Q: How can a small protein grip an exposed β-strand, whose backbone needs hydrogen-bond partners and whose side chains mix greasy with polar? That is the problem posed by this site on Anaphase-promoting complex subunit 10 from Schizosaccharomyces pombe.

The target is: MAQIRQEALKKQKSETQKSTEGFVDIGNLAQWTCSSEKSGFPIRLVRDDNIDTYWQSDGSQPHTIHIKFVKRVSIKYVSMYLQYTLDESYTPSTLRISAGTGFQDLEIVTTVQVEEPTGWVHVPVGDFGRNGLLDVHLIQIKILANHQSGKDSHVRLIKIYAPEIEQPAIAVDEIPYTSLQFISRNQLR

The starting 65-residue minibinder is: MTFKEAIKEYLKKNRGNEELERILMIIELKDGRYLVYVKLRSGDRTFKAAVILNKDKEVIKLEEQ

Folding the sequences together gives this model.
Amino acid sequence: MAQIRQEALKKQKSETQKSTEGFVDIGNLAQWTCSSEKSGFPIRLVRDDNIDTYWQSDGSQPHTIHIKFVKRVSIKYVSMYLQYTLDESYTPSTLRISAGTGFQDLEIVTTVQVEEPTGWVHVPVGDFGRNGLLDVHLIQIKILANHQSGKDSHVRLIKIYAPEIEQPAIAVDEIPYTSLQFISRNQLR
Amino acid sequence: MTFKEAIKEYLKKNRGNEELERILMIIELKDGRYLVYVKLRSGDRTFKAAVILNKDKEVIKLEEQ
Repeated sequence: MAQIRQEALKKQKSETQKSTEGFVDIGNLAQWTCSSEKSGFPIRLVRDDNIDTYWQSDGSQPHTIHIKFVKRVSIKYVSMYLQYTLDESYTPSTLRISAGTGFQDLEIVTTVQVEEPTGWVHVPVGDFGRNGLLDVHLIQIKILANHQSGKDSHVRLIKIYAPEIEQPAIAVDEIPYTSLQFISRNQLR
Repeated sequence: MTFKEAIKEYLKKNRGNEELERILMIIELKDGRYLVYVKLRSGDRTFKAAVILNKDKEVIKLEEQ
């Protein structure tokens, strides 16, 4: 058990450095709420920087987490620490991320399937926005399904990544845009 | 055809010595295409790649991360 935990922490640190270089977690600027939580496993545990703790749902699917910022922010990643080898049927498998200014105007950003995740899952929501960043006040994470047809979900950490240094909109023409270039902007309708 | 089968077929035809180790994440794009993140193996090394597939699950493009 101790060796497995130590290896998970080492892997977590390495993957975070590679995937999120140039970005900073701004989740502390948001209010976090959820559709349900089991006593002893509240939503605040996704923000404690401890991979051994987790929020656990206690209601029916889909389970939701809402992340509301006081001011509009520009984000690149919605990142979740998921550990299939420990959480098994409690591990989310299908997630839907929506964004807007409030509950009334939430629009689907993407639906994501993850396969037996063992660490950080970085969803590049910025690729669905302008200039490689998604402008939001409210993020909704909806857990539609778990691995092994499980019902209640565990999530161990959630981070919201934004550029470490904000730049004026005019200068944004020079931001990294590899994901936008990789994804063709062809109008397929 | 599954995402796994389509990607394996593409790798065999176009990349030679690279094998699909696992699919990490499948993202549905608004225009009906798919963005799939994978872990690939080439000999003793593993690395991540992004794959774009059309709505018929045919691989359009692969880029090493």

A: The binder lays its first strand alongside. Its I26 and E28 pair backbones with target Q113 and T111, while its M25, I27 and L29 cover a mostly hydrophobic patch including target V112, V114 and F128. All structures and outcomes here are computed predictions, not measurements. Each mutant is built on and compared with the reference, the best design so far.

Q: Is R22→H/I26→F/R33→Q likely to strengthen binding?

A: No, it is predicted to weaken it slightly. Binder R22 ordinarily hydrogen-bonds to the backbone of target E115 and E116, and I26 pairs with target Q113, while R33 has no lasting partner. The mutant cannot be placed reliably, so no single replacement can be blamed.

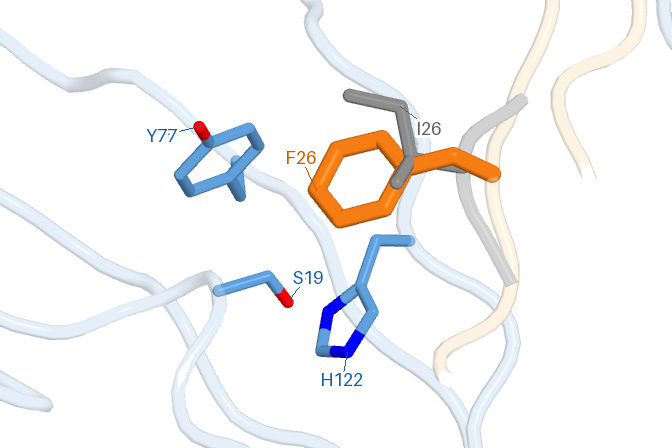
I26→F near target S19, Y77 and H122, with the old binder overlaid on the new pose, the old side chain gray, the new orange and target residues blue. The close-ups each come from a single predicted structure, whose polar contacts are dashed; the description keeps to bonds found in a majority of the models.

Q: Does the binder bind better with K61→E?

A: No, worse, by prediction. Binder K61, on strand 4, has no steady target contact, and reversing its charge leaves the pose uncertain. The contacts offer no explanation.

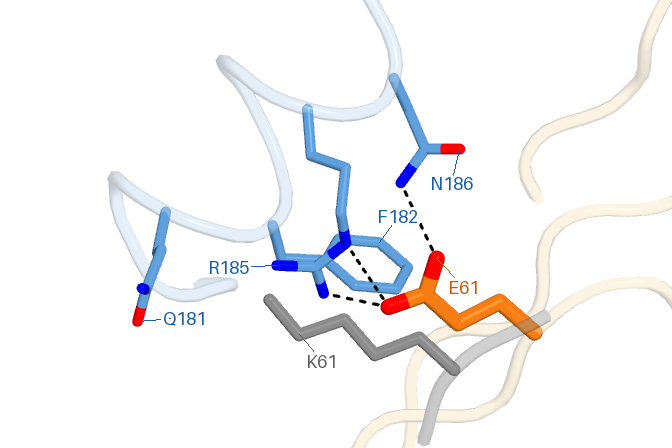
K61→E near target Q181, F182, R185 and N186.

Q: My colleague thinks I52→L/K61→A binds more poorly than the reference. Is that true?

A: Yes, the prediction agrees. Neither binder position, on strands 3 and 4, normally engages the target, and without a dependable pose the cause stays open.

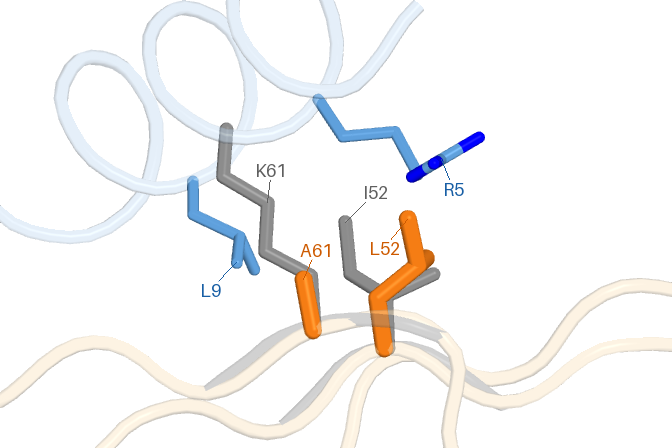
I52→L/K61→A, overlaid, near target R5 and L9.

Q: How would you characterise the impact of M25→E/R33→Q/Y37→F on the bound state?

A: The modelled bound state is destabilised. Binder M25 rests against target V112 and V114, Y37 grazes target P124, and R33 holds nothing. Burying a carboxylate among valines could be costly, though the pose is uncertain and that replacement is not isolated.

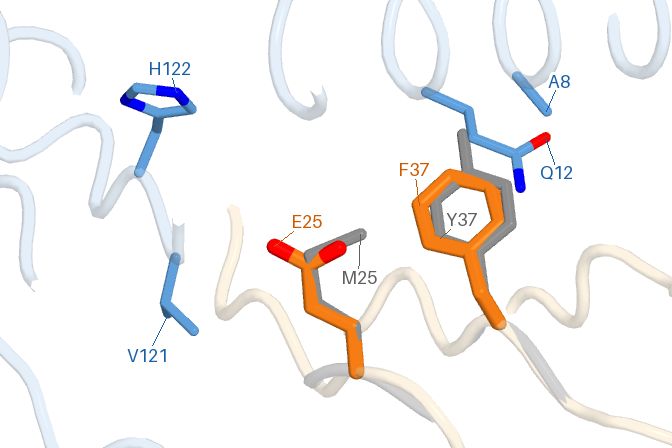
M25→E/Y37→F, overlaid, near target A8, Q12, V121 and H122.

Q: Does binding survive E63→K intact?

A: Yes, predicted binding is about the same. Binder E63, on strand 4, has no regular partner to lose, although the mutant's placement is doubtful.

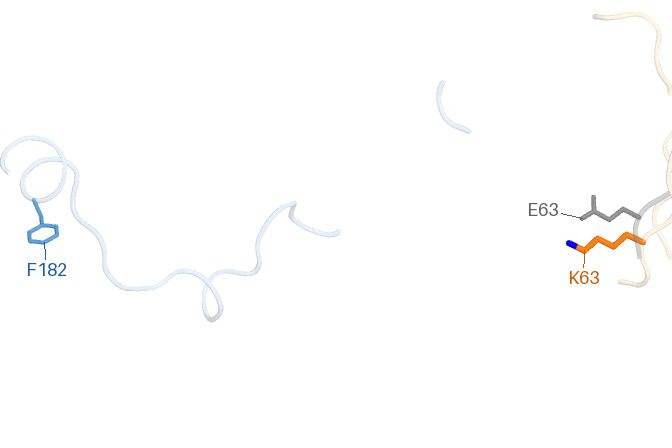
E63→K near target F182.

Q: Tell me plainly whether D31→I helps or harms binding.

A: Neither, really, as modelled. This binder loop position makes no lasting contact with either side chain. Binder M25 picks up target V123, without evident benefit.

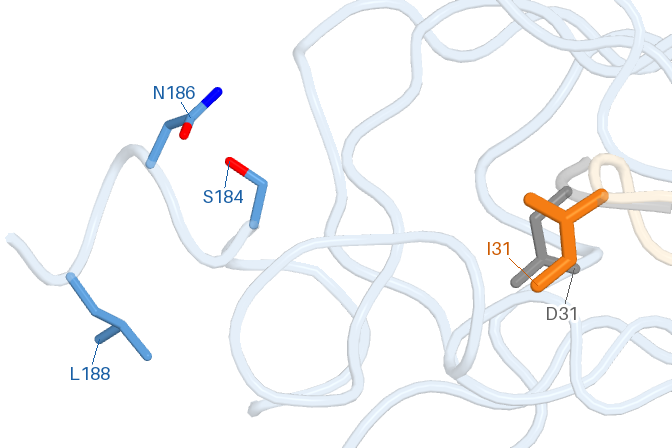
D31→I near target S184, N186 and L188.

Q: Is G16→P/I52→L likely to strengthen binding?

A: No, weaker binding is expected. Neither original residue holds the target, and no reliable pose emerges. Proline might strain the binder's loop, or leucine might suit its strand less than β-branched isoleucine.

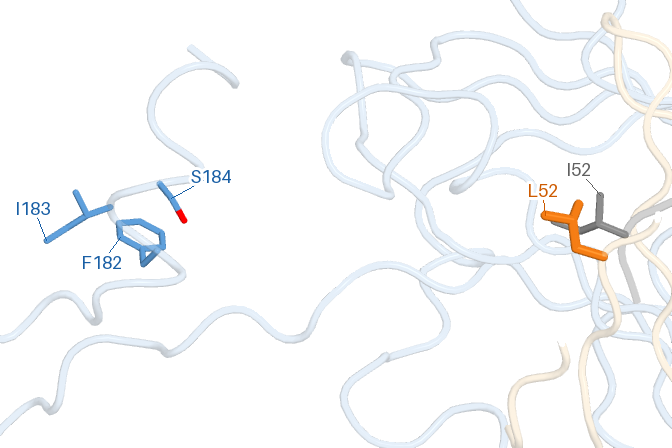
I52→L near target F182, I183 and S184.

Q: Does the binder do better with I23→R?

A: No, its predicted binding is worse. Binder I23 only brushes target E115. Arginine might seem a natural partner for that glutamate, but no trustworthy pose supports a salt bridge. Isoleucine may be better at keeping the pairing strand in shape.

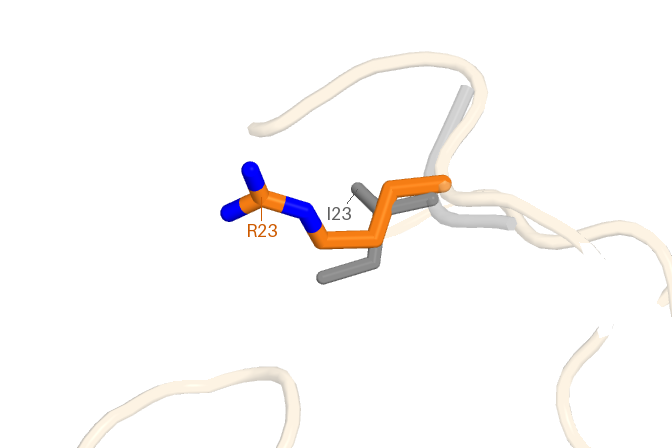
I23→R, overlaid, with no target residue close enough to draw.

Q: Is my colleague justified in expecting poorer binding from R33→Y?

A: No, it is predicted to bind far more strongly, and becomes the reference. Neither arginine nor tyrosine at this strand 2 position contacts the target steadily, so the contacts do not explain the gain. Tyrosine might support the binder's own sheet.

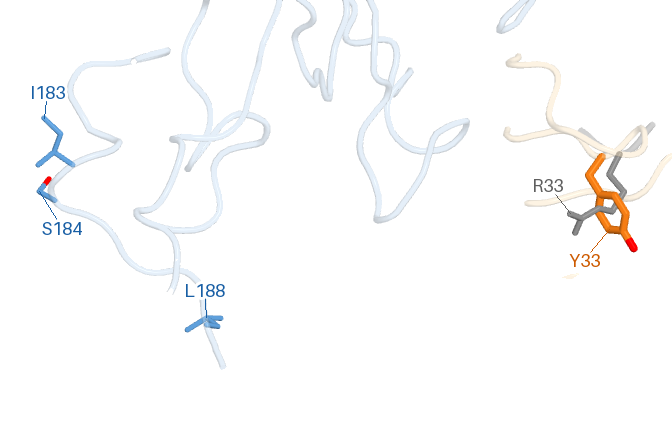
R33→Y near target I183, S184 and L188.

Q: What does I26→H/K30→M do to the bound state?

A: It greatly destabilises the modelled complex. Binder H26 keeps the pairing with target Q113 and adds a hydrogen bond to target E115. Position 30, formerly free, now engages target N186, Q187 and L188. But the pose shifts: binder M25 loses target V112 and V121, and binder I27 loses target T110. That lost packing may outweigh the additions.

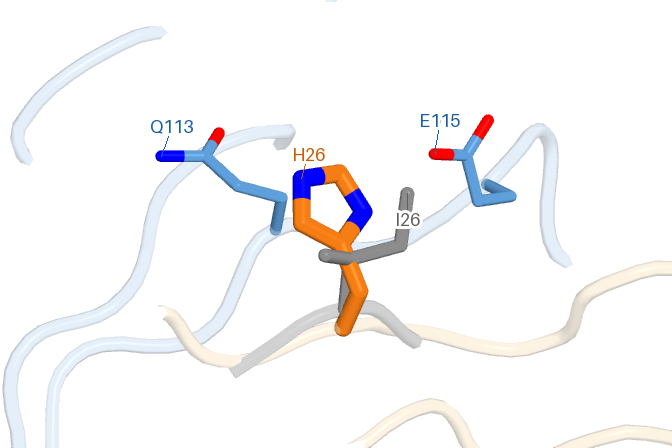
I26→H, overlaid, near target Q113 and E115.

Q: Does binding survive R22→Y/I26→L/K30→W intact?

A: No, predicted binding weakens sharply. On the binder's first strand, R22 and I26 both hydrogen-bond to the target's backbone, while K30 is unengaged. Bulky rings might disturb that alignment, but the new pose is too uncertain to tell.

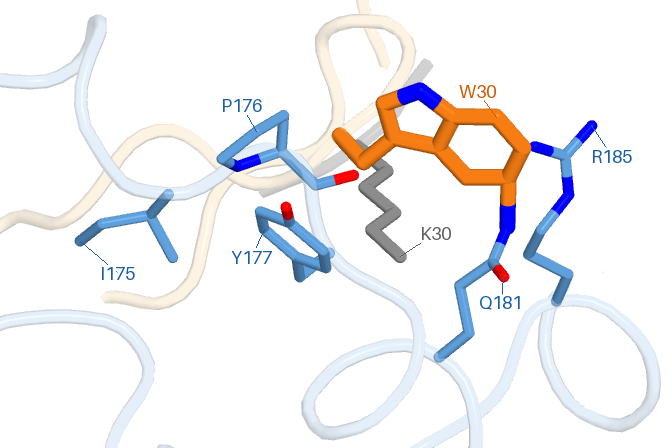
K30→W, overlaid, near target I175, P176, Y177, Q181 and R185.

Q: Plainly, does E18→Q/I27→V/E28→H help or harm?

A: It helps slightly in the prediction, and all three carry forward. The smaller binder V27 keeps target T110, V112 and F128 but gives up P124. Binder H28 preserves the backbone bonds to target T110 and T111, and loop position 18 stays unengaged. The pose shifts, and binder K48 gains a salt bridge to target E15. No replacement can be credited alone.

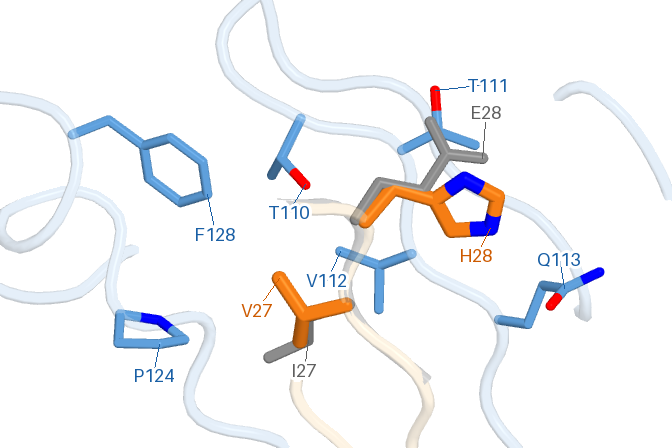
I27→V/E28→H near target T110, T111, V112, P124 and F128.

Q: Is H28→Y/K48→H/Q65→D likely to strengthen binding?

A: No, it is predicted to be neutral. Binder Y28 retains the backbone bonds and adds packing and a hydrogen bond with target Q113. However, binder H48 loses the salt bridge, V27 leaves target T110, and position 65 remains free. Gains and losses may cancel.

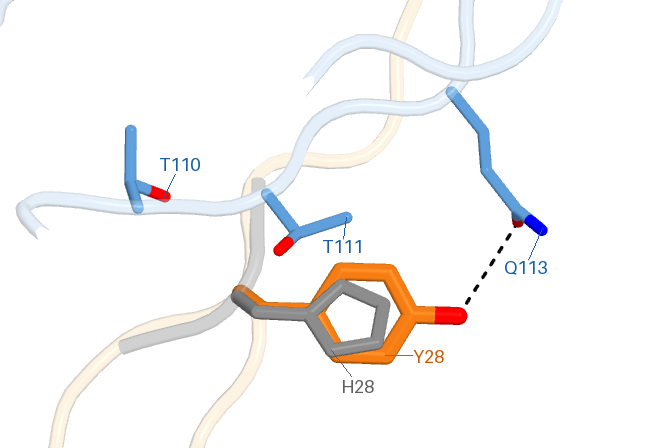
H28→Y near target T110, T111 and Q113.

Q: Does the binder bind better with M25→V?

A: No, far worse, as computed. Binder M25 spans target V112, V114 and V121, whereas the valine mutant finds no convincing pose. Valine is hydrophobic too, so this lone replacement suggests that methionine's reach and flexibility matter.

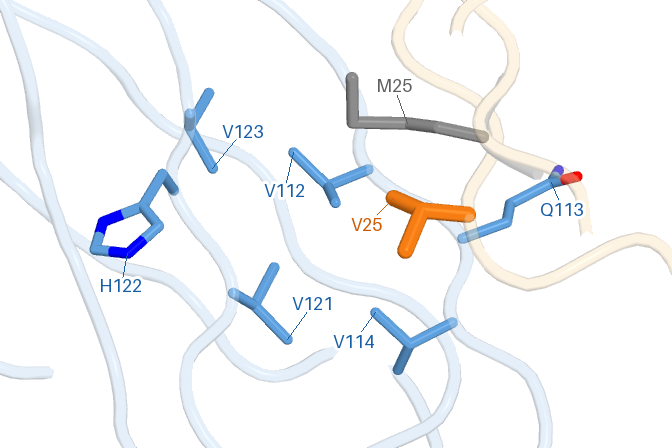
M25→V near target V112, V114 and V121.

Q: My colleague suspects that K61→E weakens the present reference. Do you agree?

A: Yes, predicted binding falls. Binder position 61 has no steady contact either way. Elsewhere, binder H28 gains a hydrogen bond to target Q113 and binder K48 loses target E15, so the effect appears indirect.

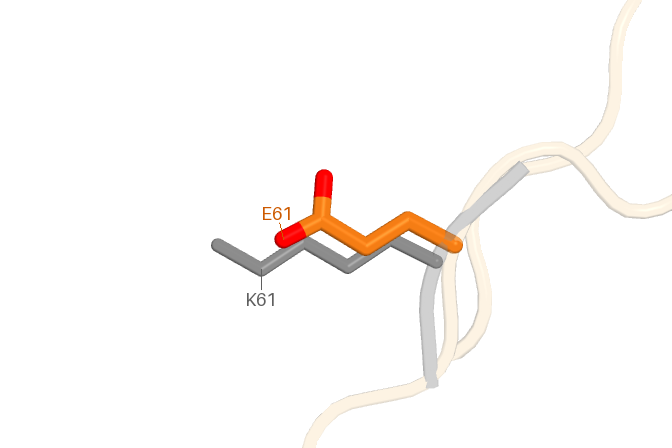
K61→E, with no target residue close enough to draw.

Q: How does L24→W/M25→L/V27→L affect the bound state?

A: The computed complex is destabilised. Binder L24 pairs backbones with target E115, but W24 merely skims that strand. Binder L25 only grazes the patch that methionine fills, while L27 trades target T110 for P124. The salt bridge also goes. Despite extra contacts with target Q113, a looser central fit is a plausible cause.

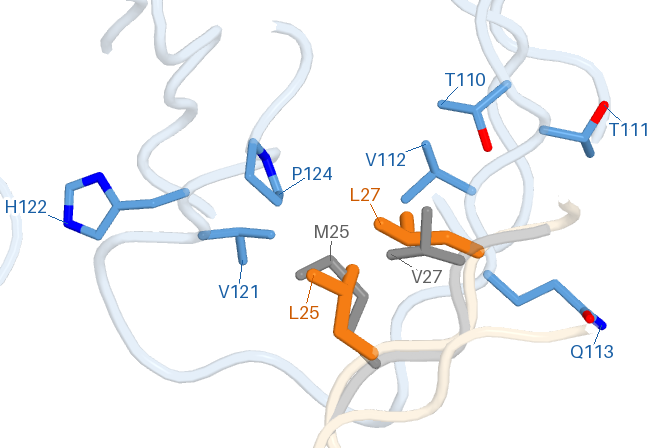
M25→L/V27→L near target T110, V112, V121 and P124.

Q: Does binding survive I52→L/Q65→L intact?

A: No, it is predicted to weaken greatly. Both positions go from unengaged to touching, binder L52 against target L180 and binder L65 against target Y177. Binder Y10 and N14 also reach target R189. These additions lie outside the main site and do not explain the loss.

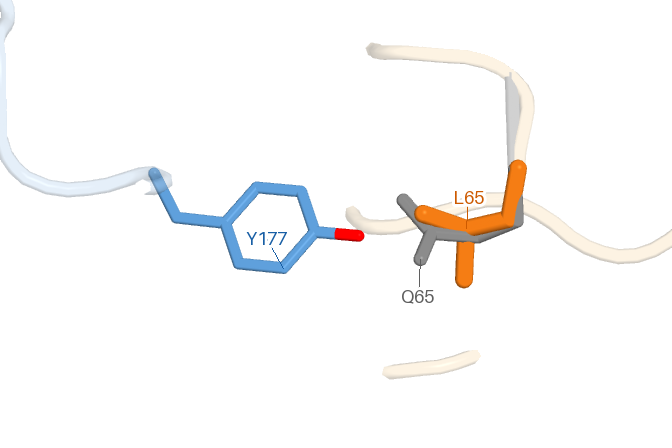
Q65→L, overlaid, near target Y177.

Q: Tell me plainly whether K13→R/K48→V helps or harms.

A: It helps predicted binding, and becomes the reference. Binder position 13, in the first helix, has no steady contact before or after. V48 gives up the salt bridge to target E15, which therefore seems dispensable. Valine may favor the binder's third strand, but the two effects cannot be separated.

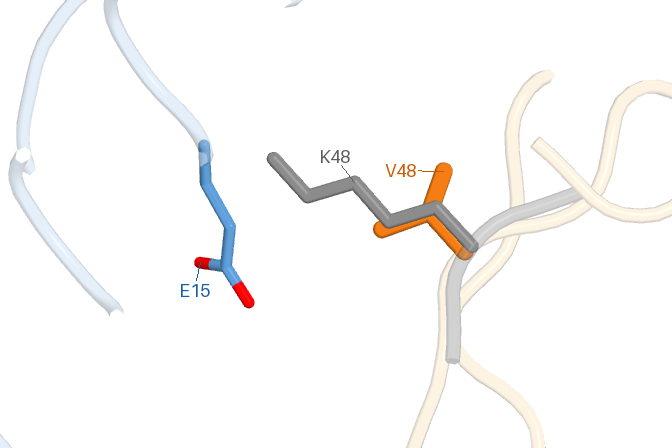
K48→V near target E15.

Q: Which design comes out best overall?

A: The one carrying K13→R/E18→Q/I27→V/E28→H/R33→Y/K48→V. It is predicted to bind far better than the start, with moderate confidence in its interface: MTFKEAIKEYLKRNRGNQELERILMIVHLKDGYYLVYVKLRSGDRTFVAAVILNKDKEVIKLEEQ

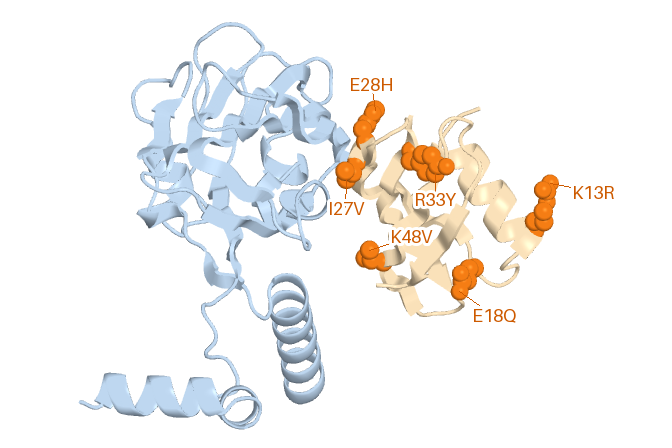
The final complex, target pale blue and binder pale orange, with side chains that differ from the start as orange spheres.

Q: What does this target want from a binder?

A: The predictions favor a paired strand, with binder positions 24, 26 and 28 bonding to the backbones of target E115, Q113 and T111, and binder R22 reaching the backbone of target E115 and E116. They favor long, flexible methionine at binder 25 against the target's valines, valine or isoleucine at 27, and leucine at 29 against target F128. Binder position 28 accommodates varied side chains, probably because its backbone does the work. Away from the interface, they favor binder Y33 and K61.

They disfavor valine at binder 25, arginine at 23, and extra peripheral contacts gained at the expense of central packing. Replacing binder I26 or introducing L52 also accompanies losses, though only in combinations.